# Fitting an antibody to a helix and loop of CbiX

A surface that mixes charges, small nonpolar side chains and exposed backbone poses an awkward chemical problem: a binder must cover the greasy parts without stranding the polar ones. This site on the bacterial cobalamin biosynthesis protein CbiX was such a surface, running from a helix through a loop into a strand, with another helix alongside.

The target sequence, possibly a single domain: MRTHSKIAIILVDHGSQHAEANDMLVEVARLVKTQAGGAIVEHAHMELAEPTVEQAFEACLAKGAEHVAVLPYFLAPGRHSTVDIPRLAAEAAGKFPGITYTVTEPLGIDWRMIDLVLRRVDEALAPEASRR

The starting antibody Fv: VH: QVQLQQSDAELVKPGASVKISCKASGYNFTNHLMHWAKQKPEQGLEWIGYIFPGDGTTKYNEKFKGKATLTADKSSSTAYMQLNSLTSEDSAVYFCKRDQPGHWGQGTTLTVSS VL: DIQMTQSPASLSVSVGETVTITCRASENIRLALAWYQQKQGKSPQLLVYAASKLADGVPSRFSGSGSGTQYSLKINSLQSEDFGSYYCQHGLNSRETFGGGTRLEIK

Predicted structure:
């Protein structure tokens, strides 16, 4: 149980050649860490940018993690979230034979996502003067 | 609970092939690497390779390329290792091992004898 | 491929003694090192991972240390159940390379 495990989170997206896109995941990770009370939270990219999934696993272990939850930062299930990221996680974890890990579902359907959709629509429909 | 049940011991003649099975239960078979290792009597452990059952990706120790072939059947949660062109040097105990957390099968003894 | 050199190959000691087993890697493996115990006729069992972290249920008399290319397993105050073989193993790049092993026997 909890007395014997320290859990870390790795958020994984595809990665981009554009730094601004990659920087968004960094900010998401920071916010997740804050909301989780200062837990170990890392980000990673499948390709095109560092850190890689392996580098993020190593960072988690250096910070004392004993279990790693890998979250595919994707809206829907697909090959990346159901096959590629699980394989990358398995290969990264192999570096440290005793570490345990879980790959979560992607973001998918959740009331909070629906609320965000409606909020974005409302923002776009608001008169331009009132958006300032 | 995680269990890896390997097939029974085999006694085979030189030149034959053998297929050793490793049936997994108690976890998501497609999300973990399955490793294989060889141990000759009174000797150390030698890594053969792994398979990722989710997509069939394999990686081999160069020494075992051409000797060993790793496959997996997702529907039966069973990993397989085929050894070809057997010689007395292939006589050993062979283990399957799930990656993290690591769990080992009980071992399958292969005896190659004329 | 990264080679692991483990020493000593065998060691004869008495219950209650303290022993140290070492592994040297042919290049820096950045703490990606595990230690296994194997009793005769049994499968290996994980003792230590990430060079120094004890696996669940492993007694505190076992400890791992090291960095870079040099790593050690220390067993304090040996118990009768500690006799058997010990192996180091690196996991860098998803390869598993084992050291040659150390046979720990009763003096």
């Amino acid at each position: 149980m909890r007395t014997h495990s320290k859990i870390a989170i790795i958020l994984v997206d595809h990665g981009s050649q554009h730094a601004e896109a990659n920087d968004m995941l960094v900010e998401v990770a920071r916010l997740v860490k804050t909301q989780a009370g200062g837990a170990i939270v890392e980000h990673a990219h499948m390709e095109l940018a560092e850190p890689t999934v392996e580098q993020a696993f190593e960072a988690c272990l250096a910070k004392g993690a004993e279990h790693v939850a890998v979250l595919p930062y994707f809206l829907a299930p697909g090959r990346h979230s159901t096959v590629d990221i699980p394989r990358l996680a398995a290969e990264a974890a192999g570096k440290f034979p005793g570490i345990t890990y879980t790959v979560t579902e992607p973001l998918g359907i959740d009331w909070r996502m629906i609320d965000l959709v409606l909020r974005r629509v409302d923002e776009a429909l608001a008169p331009e003067a009132s958006r300032r | 609970q995680v269990q890896l049940q390997q097939s029974d011991a085999e006694l085979v003649k030189p030149g034959a092939s053998v297929k050793i099975s490793c049936k997994a239960s108690g976890y998501n078979f497609t999300n973990h690497l399955m490793h294989w290792a060889k141990q000759k009597p009174e000797q150390g452990l030698e890594w053969i390779g792994y398979i990722f059952p989710g997509d069939g990706t394999t990686k081999y120790n160069e020494k075992f390329k051409g000797k060993a072939t790793l496959t997996a059947d997702k529907s039966s949660s069973t990993a397989y290792m085929q050894l070809n062109s057997l010689t007395s040097e292939d006589s050993a105990v062979y283990f399957c091992k799930r990656d993290q957390p690591g769990h080992w099968g009980q071992g399958t003894t292969l005896t190659v004898s004329s | 491929d990264i080679q692991m050199t483990q020493s000593p190959a065998s060691l004869s000691v008495s219950v209650g003694e303290t022993v140290t087993i070492t592994c040297r890697a042919s290049e820096n493996i950045r703490l990606a090192l595990a230690w296994y115990q194997q009793k005769q006729g049994k499968s290996p069992q994980l003792l230590v991972y990430a060079a120094s972290k004890l696996a669940d249920g492993v007694p505190s008399r076992f400890s791992g240390s090291g960095s870079g290319t040099q790593y050690s397993l220390k067993i304090n105050s040996l118990q009768s159940e500690d006799f058997g073989s010990y192996y180091c193993q690196h996991g860098l790049n998803s390869r598993e390379t084992f050291g040659g092993g150390t046979r720990l026997e009763i003096k």

Binder residues carry H: or L: for the heavy or light chain, numbered sequentially along each, and target residues have no prefix. All structures and outcomes were computed, with a modelled interface score replacing laboratory measurement. In each trial, a script made substitutions in the incumbent, the best design so far.

## CDR-H2 and the light-chain rim

Trial 1 paired H:F52S with L:N93Q and was predicted to bind far more weakly. H:F52 had rested against P86, R87 and A90 on the target helix, whereas L:N93 had no consistent partner. The variant could not be placed reliably. Losing the ring's nonpolar surface was the likelier cause, though the pairing left that unproven.

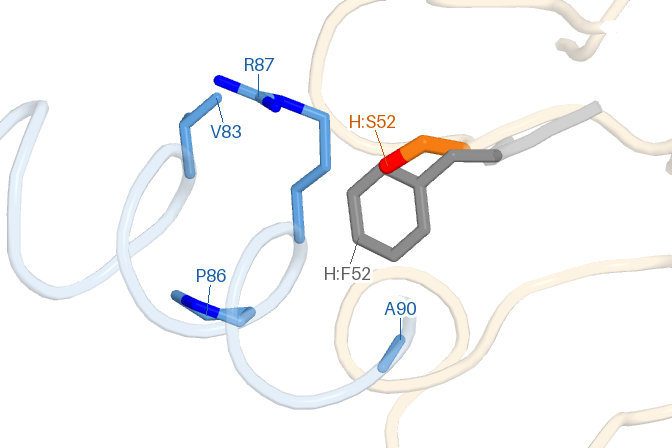
H:F52S beside V83, P86, R87 and A90, with the old side chain gray, the new one orange and target residues blue. In every panel, a dashed line is a polar contact in that particular model; the text goes by what most predictions agree on, which may be fewer bonds.

In trial 2, H:Y50R and L:K53H were predicted to be severely damaging. H:Y50 had hydrogen-bonded to E91, and L:K53 had grazed G64 and A65. Arginine might seem a natural partner for a glutamate, but the model found no trustworthy arrangement, so neither substitution could be singled out.

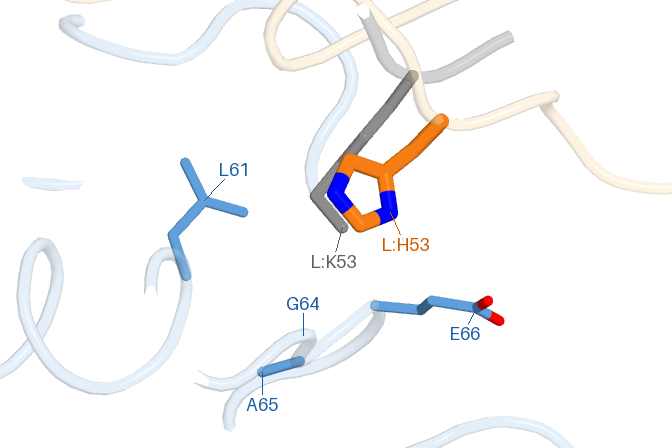
L:K53H with target residues L61, G64, A65 and E66.

Trial 3 combined H:T57R with L:R30Q and was far inferior by the score. H:T57 had leaned on R87, while L:R30 had formed a salt bridge with E58 despite nearby K95. The variant's placement was uncertain, but it plausibly suffered from putting a positive charge beside R87 while removing one from E58.

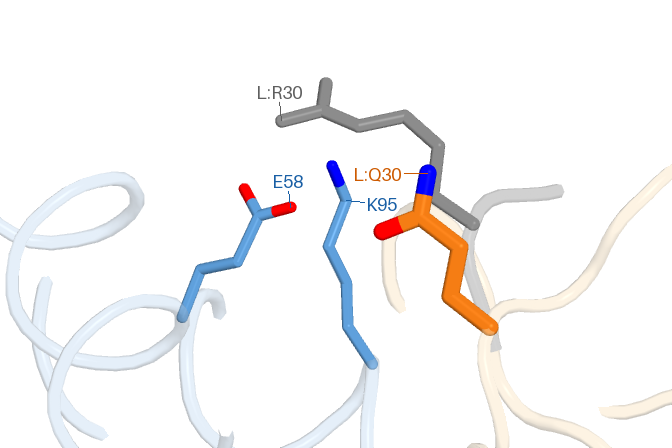
L:R30Q with target residues E58 and K95.

## The loop and the helix before it

H:D99G and L:Y49F, in trial 4, were predicted to be tolerated, with little change. H:D99 had only brushed A90 and Y101, and glycine made no lasting contact. The ring at L:49 kept G98 and traded I99 for E66. Neither the aspartate nor the tyrosine hydroxyl seemed essential, but the incumbent stayed.

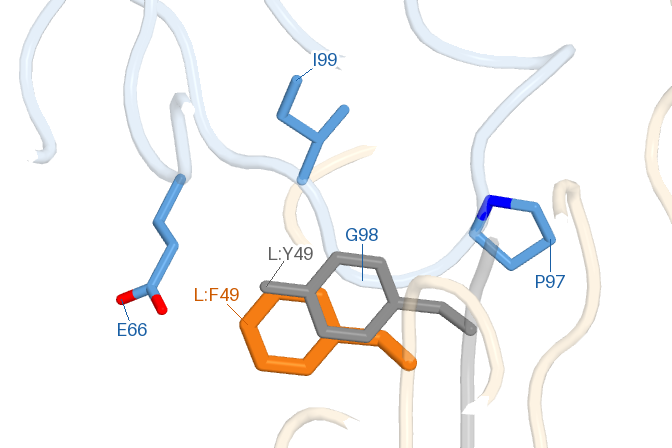
L:Y49F with target residues E66, P97, G98 and I99.

Trial 5 introduced H:F52N and L:L92V, and predicted binding was much weaker. No dependable complex emerged. Polar asparagine was probably a poor substitute for the ring over P86, R87 and A90, and shorter valine may have lost the leucine's contact with K95.

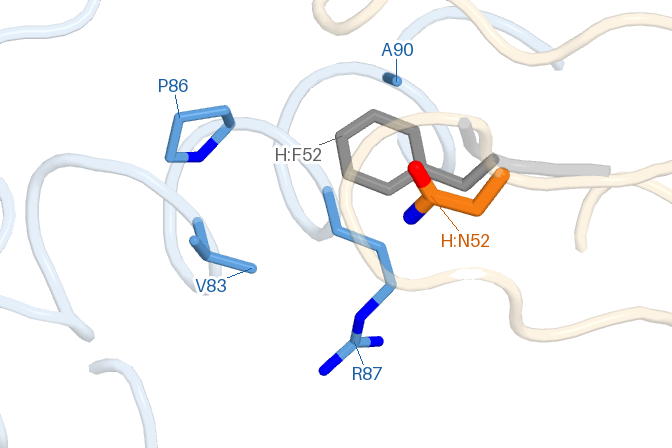
H:F52N near V83, P86, R87 and A90, with the variant laid onto the earlier design's pose.

With H:F52Y and H:P101M, trial 6 was predicted to be badly damaging. The model again gave no reliable placement. Tyrosine preserved the ring but, like serine and asparagine, brought a polar group to a largely nonpolar patch. Replacing H:P101, which had touched T100, could equally have disturbed CDR-H3.

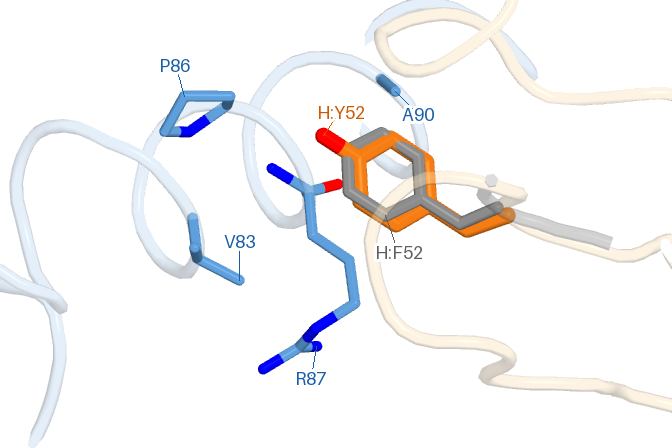
H:F52Y with target residues V83, P86, R87 and A90.

## CDR-H3 and its neighbors

Trial 7 made H:D99Q and H:Q100P, and was predicted to bind far more tightly. Where aspartate had hardly engaged, H:Q99 hydrogen-bonded to the G94 backbone and lay against P97. H:P100 gave up the old glutamine's bond to the G98 backbone, but kept A93, P97, I99 and Y101 and added G94. Elsewhere, H:G102 formed a backbone hydrogen bond with P97, L:L46 met P97, and L:R30 gained a salt bridge with E54.

Glutamine can donate a hydrogen bond to an exposed carbonyl, which a charged aspartate cannot, and proline may have stiffened the loop in a fitting shape. The pair shared the credit and entered the incumbent.

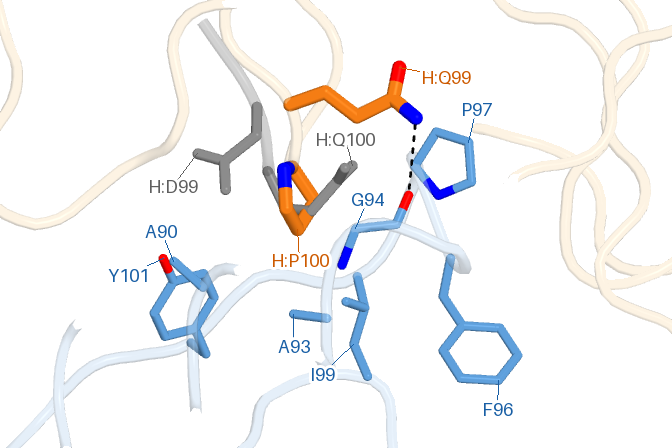
H:Q100P and H:D99Q among A90, A93, G94, F96, P97, I99 and Y101.

Trial 8, H:L33P with H:Y50D, was far inferior by the score. H:L33 had covered A90 and E91, but proline reached only A90. Aspartate lost the tyrosine's hydrogen bond and packing with E91, while H:F52 slipped off A90 and H:P100 off P97. Leaving E91 without these partners, with a new acid nearby, probably explained much of the drop.

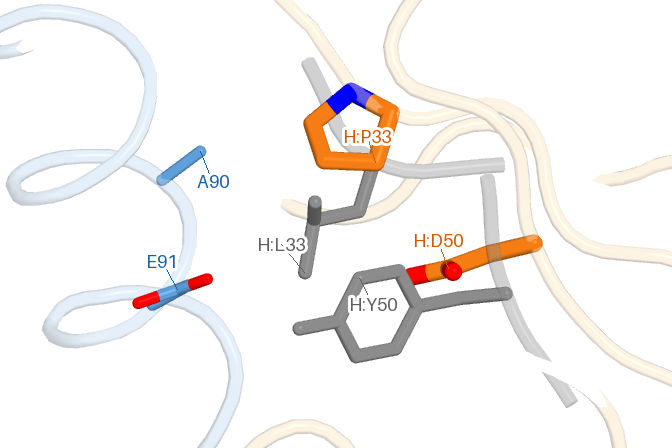
H:L33P and H:Y50D with target residues A90 and E91.

Trial 9 brought H:P100G and L:L92Y, and was predicted to bind more weakly. Glycine made a backbone hydrogen bond with P97 but lost the proline's broad packing. H:Q99 turned from G94 and P97 toward A90 and Y101, and H:G102 lost its bond to P97. L:Y92 settled against K95, which leucine had only skimmed. The new contacts apparently did not repay the loss of a rigid, space-filling ring.

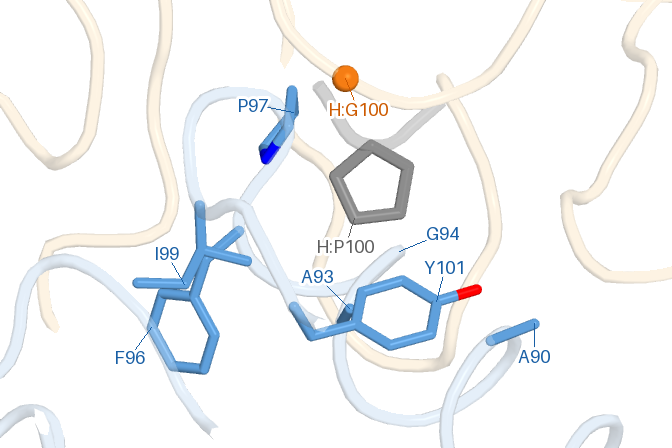
H:P100G among A90, A93, G94, F96, P97, I99 and Y101.

In trial 10, H:P101F and L:L92Y were predicted to be strongly damaging. H:F101 kept the contact with T100, added G98 and made a backbone bond with P97, and L:Y92 again met K95. However, H:P100 left A93, G94 and P97 and moved toward T100. The bulkier residue seemed to gain contacts by displacing its neighbor.

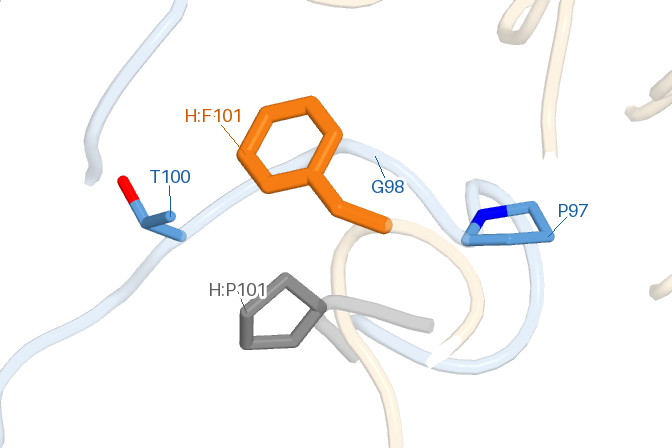
H:P101F near P97, G98 and T100, with the old binder laid onto the new pose.

## The light chain across the neighboring helix

Trial 11 joined L:A32E to L:L92Y and was inferior by the score. L:A32 had touched K95, and glutamate added a salt bridge there but also came close to the like charge of E58. L:R30 lost E54, L:A50 lost F96 and L:K53 lost L61, while L:Y92 found no stable partner. Repulsion may have outweighed the new bridge. L:L92Y, common to these three trials, was never tested alone and may have contributed to each.

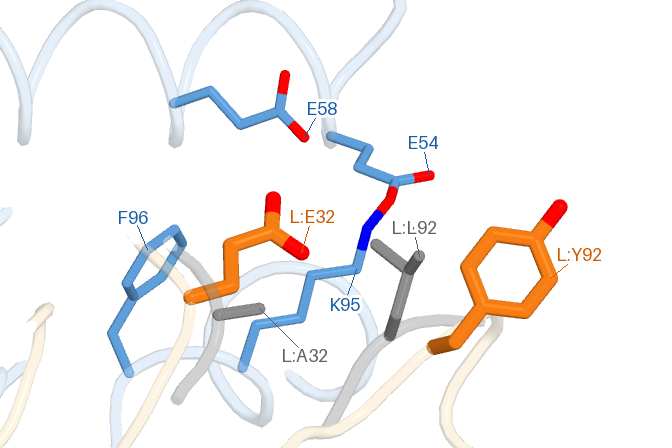
L:A32E and L:L92Y with target residues E54, E58, K95 and F96.

L:K53R and L:E96Y, in trial 12, were predicted to be advantageous. Lysine had simply lain against L61. Arginine kept that contact, added G64 and hydrogen-bonded to the backbones of L61 and A65, as suits a guanidinium group near the carbonyls at a helix end. L:Y96 reached G94, where glutamate had no regular contact. Either could have supplied the gain, and both were carried forward.

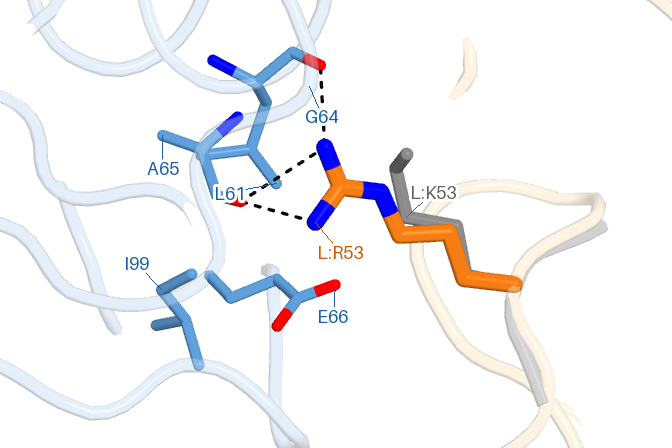
L:K53R with target residues L61, G64, A65, E66 and I99.

## Around R87, E91 and the loop

Trial 13 tested H:T57Y with H:G102D, and predicted binding was essentially unchanged. Tyrosine leaned on R87 as threonine had. H:D102 kept the backbone bond with P97 and added some packing there. Both positions seemed to have spare room, but the incumbent was retained.

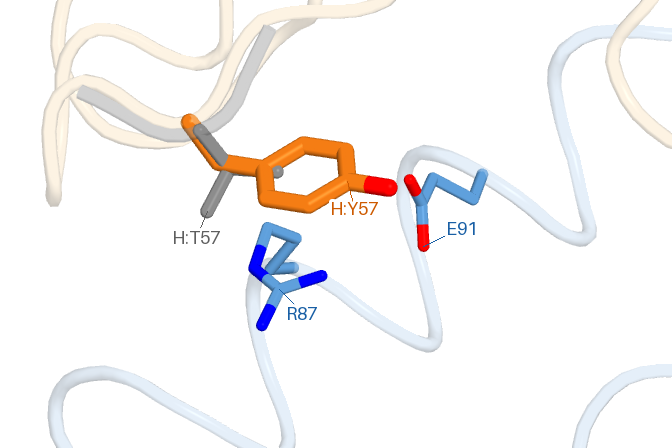
H:T57Y with target residues R87 and E91.

For trial 14, H:L33F and L:S94G, the prediction was much weaker binding. Phenylalanine still touched A90 and E91, but H:Y50 lost its hydrogen bond and packing with E91. Glycine also dropped the serine's faint contact with E91. The larger ring may have crowded out the tyrosine; as in trial 8, a large decline accompanied the loss of that pairing.

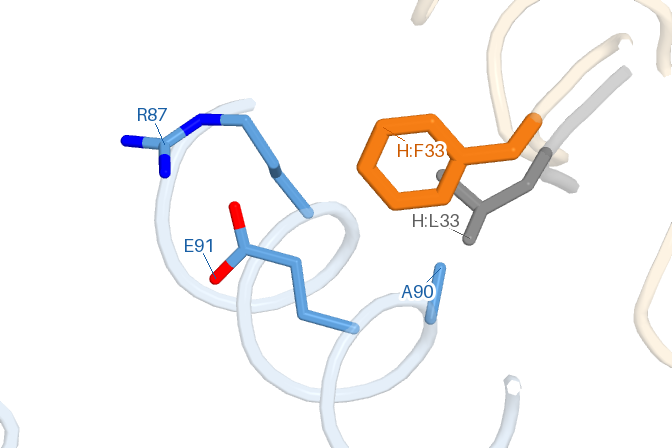
H:L33F with target residues R87, A90 and E91.

Trial 15 combined L:Y49H with L:R53W and was predicted to be damaging. Histidine kept F96, P97 and G98, adding I99 and a hydrogen bond to the G98 backbone. Tryptophan lay across G64, A65 and E66, but abandoned L61 and the arginine's backbone bonds. Those bonds were probably worth more than the new packing.

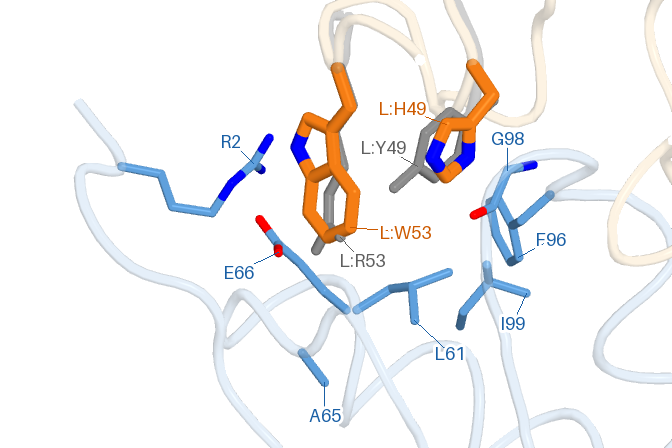
L:R53W and L:Y49H with target residues R2, L61, A65, E66, F96, G98 and I99.

## What this surface wanted

The best design came from trial 12 and carried H:D99Q, H:Q100P, L:K53R and L:E96Y. It was far superior to the start by the score, with a confidently modelled interface.

Its sequence: VH: QVQLQQSDAELVKPGASVKISCKASGYNFTNHLMHWAKQKPEQGLEWIGYIFPGDGTTKYNEKFKGKATLTADKSSSTAYMQLNSLTSEDSAVYFCKRQPPGHWGQGTTLTVSS VL: DIQMTQSPASLSVSVGETVTITCRASENIRLALAWYQQKQGKSPQLLVYAASRLADGVPSRFSGSGSGTQYSLKINSLQSEDFGSYYCQHGLNSRYTFGGGTRLEIK

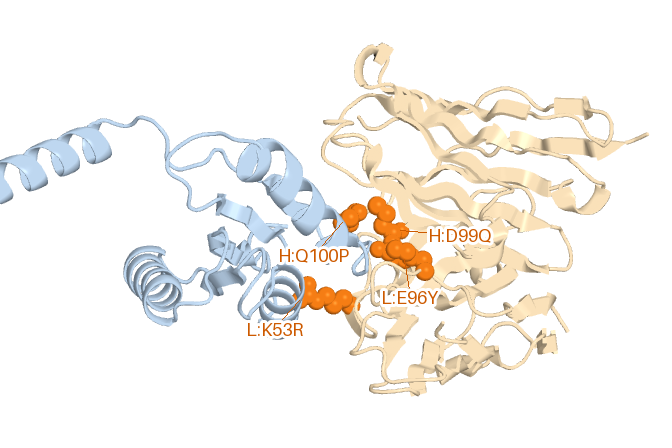
The final complex, with the target pale blue, the binder pale orange and side chains differing from the start as orange spheres.

With every substitution tested in a pair, the preferences at single positions remained inferences. On the helix, the predictions favored a nonpolar ring at H:52 over P86, R87 and A90, leucine at H:33, and tyrosine at H:50 bonded to E91. Around the P97 loop, they favored a neutral hydrogen-bond donor at H:99, compact prolines at H:100 and H:101, and an aromatic ring at L:49, with tyrosine at L:96 against G94. On the neighboring helix, they favored arginines: L:R30 for E58 and L:R53 for the backbone of L61 and A65.

The predictions argued against polar groups at H:52, extra bulk at H:33 or H:101, glycine at H:100, and new charges beside like charges at R87, E58 or E91. Above all, they disfavored new contacts made at the expense of the grip on E91, the packing of H:P100 or the backbone bonds of L:R53.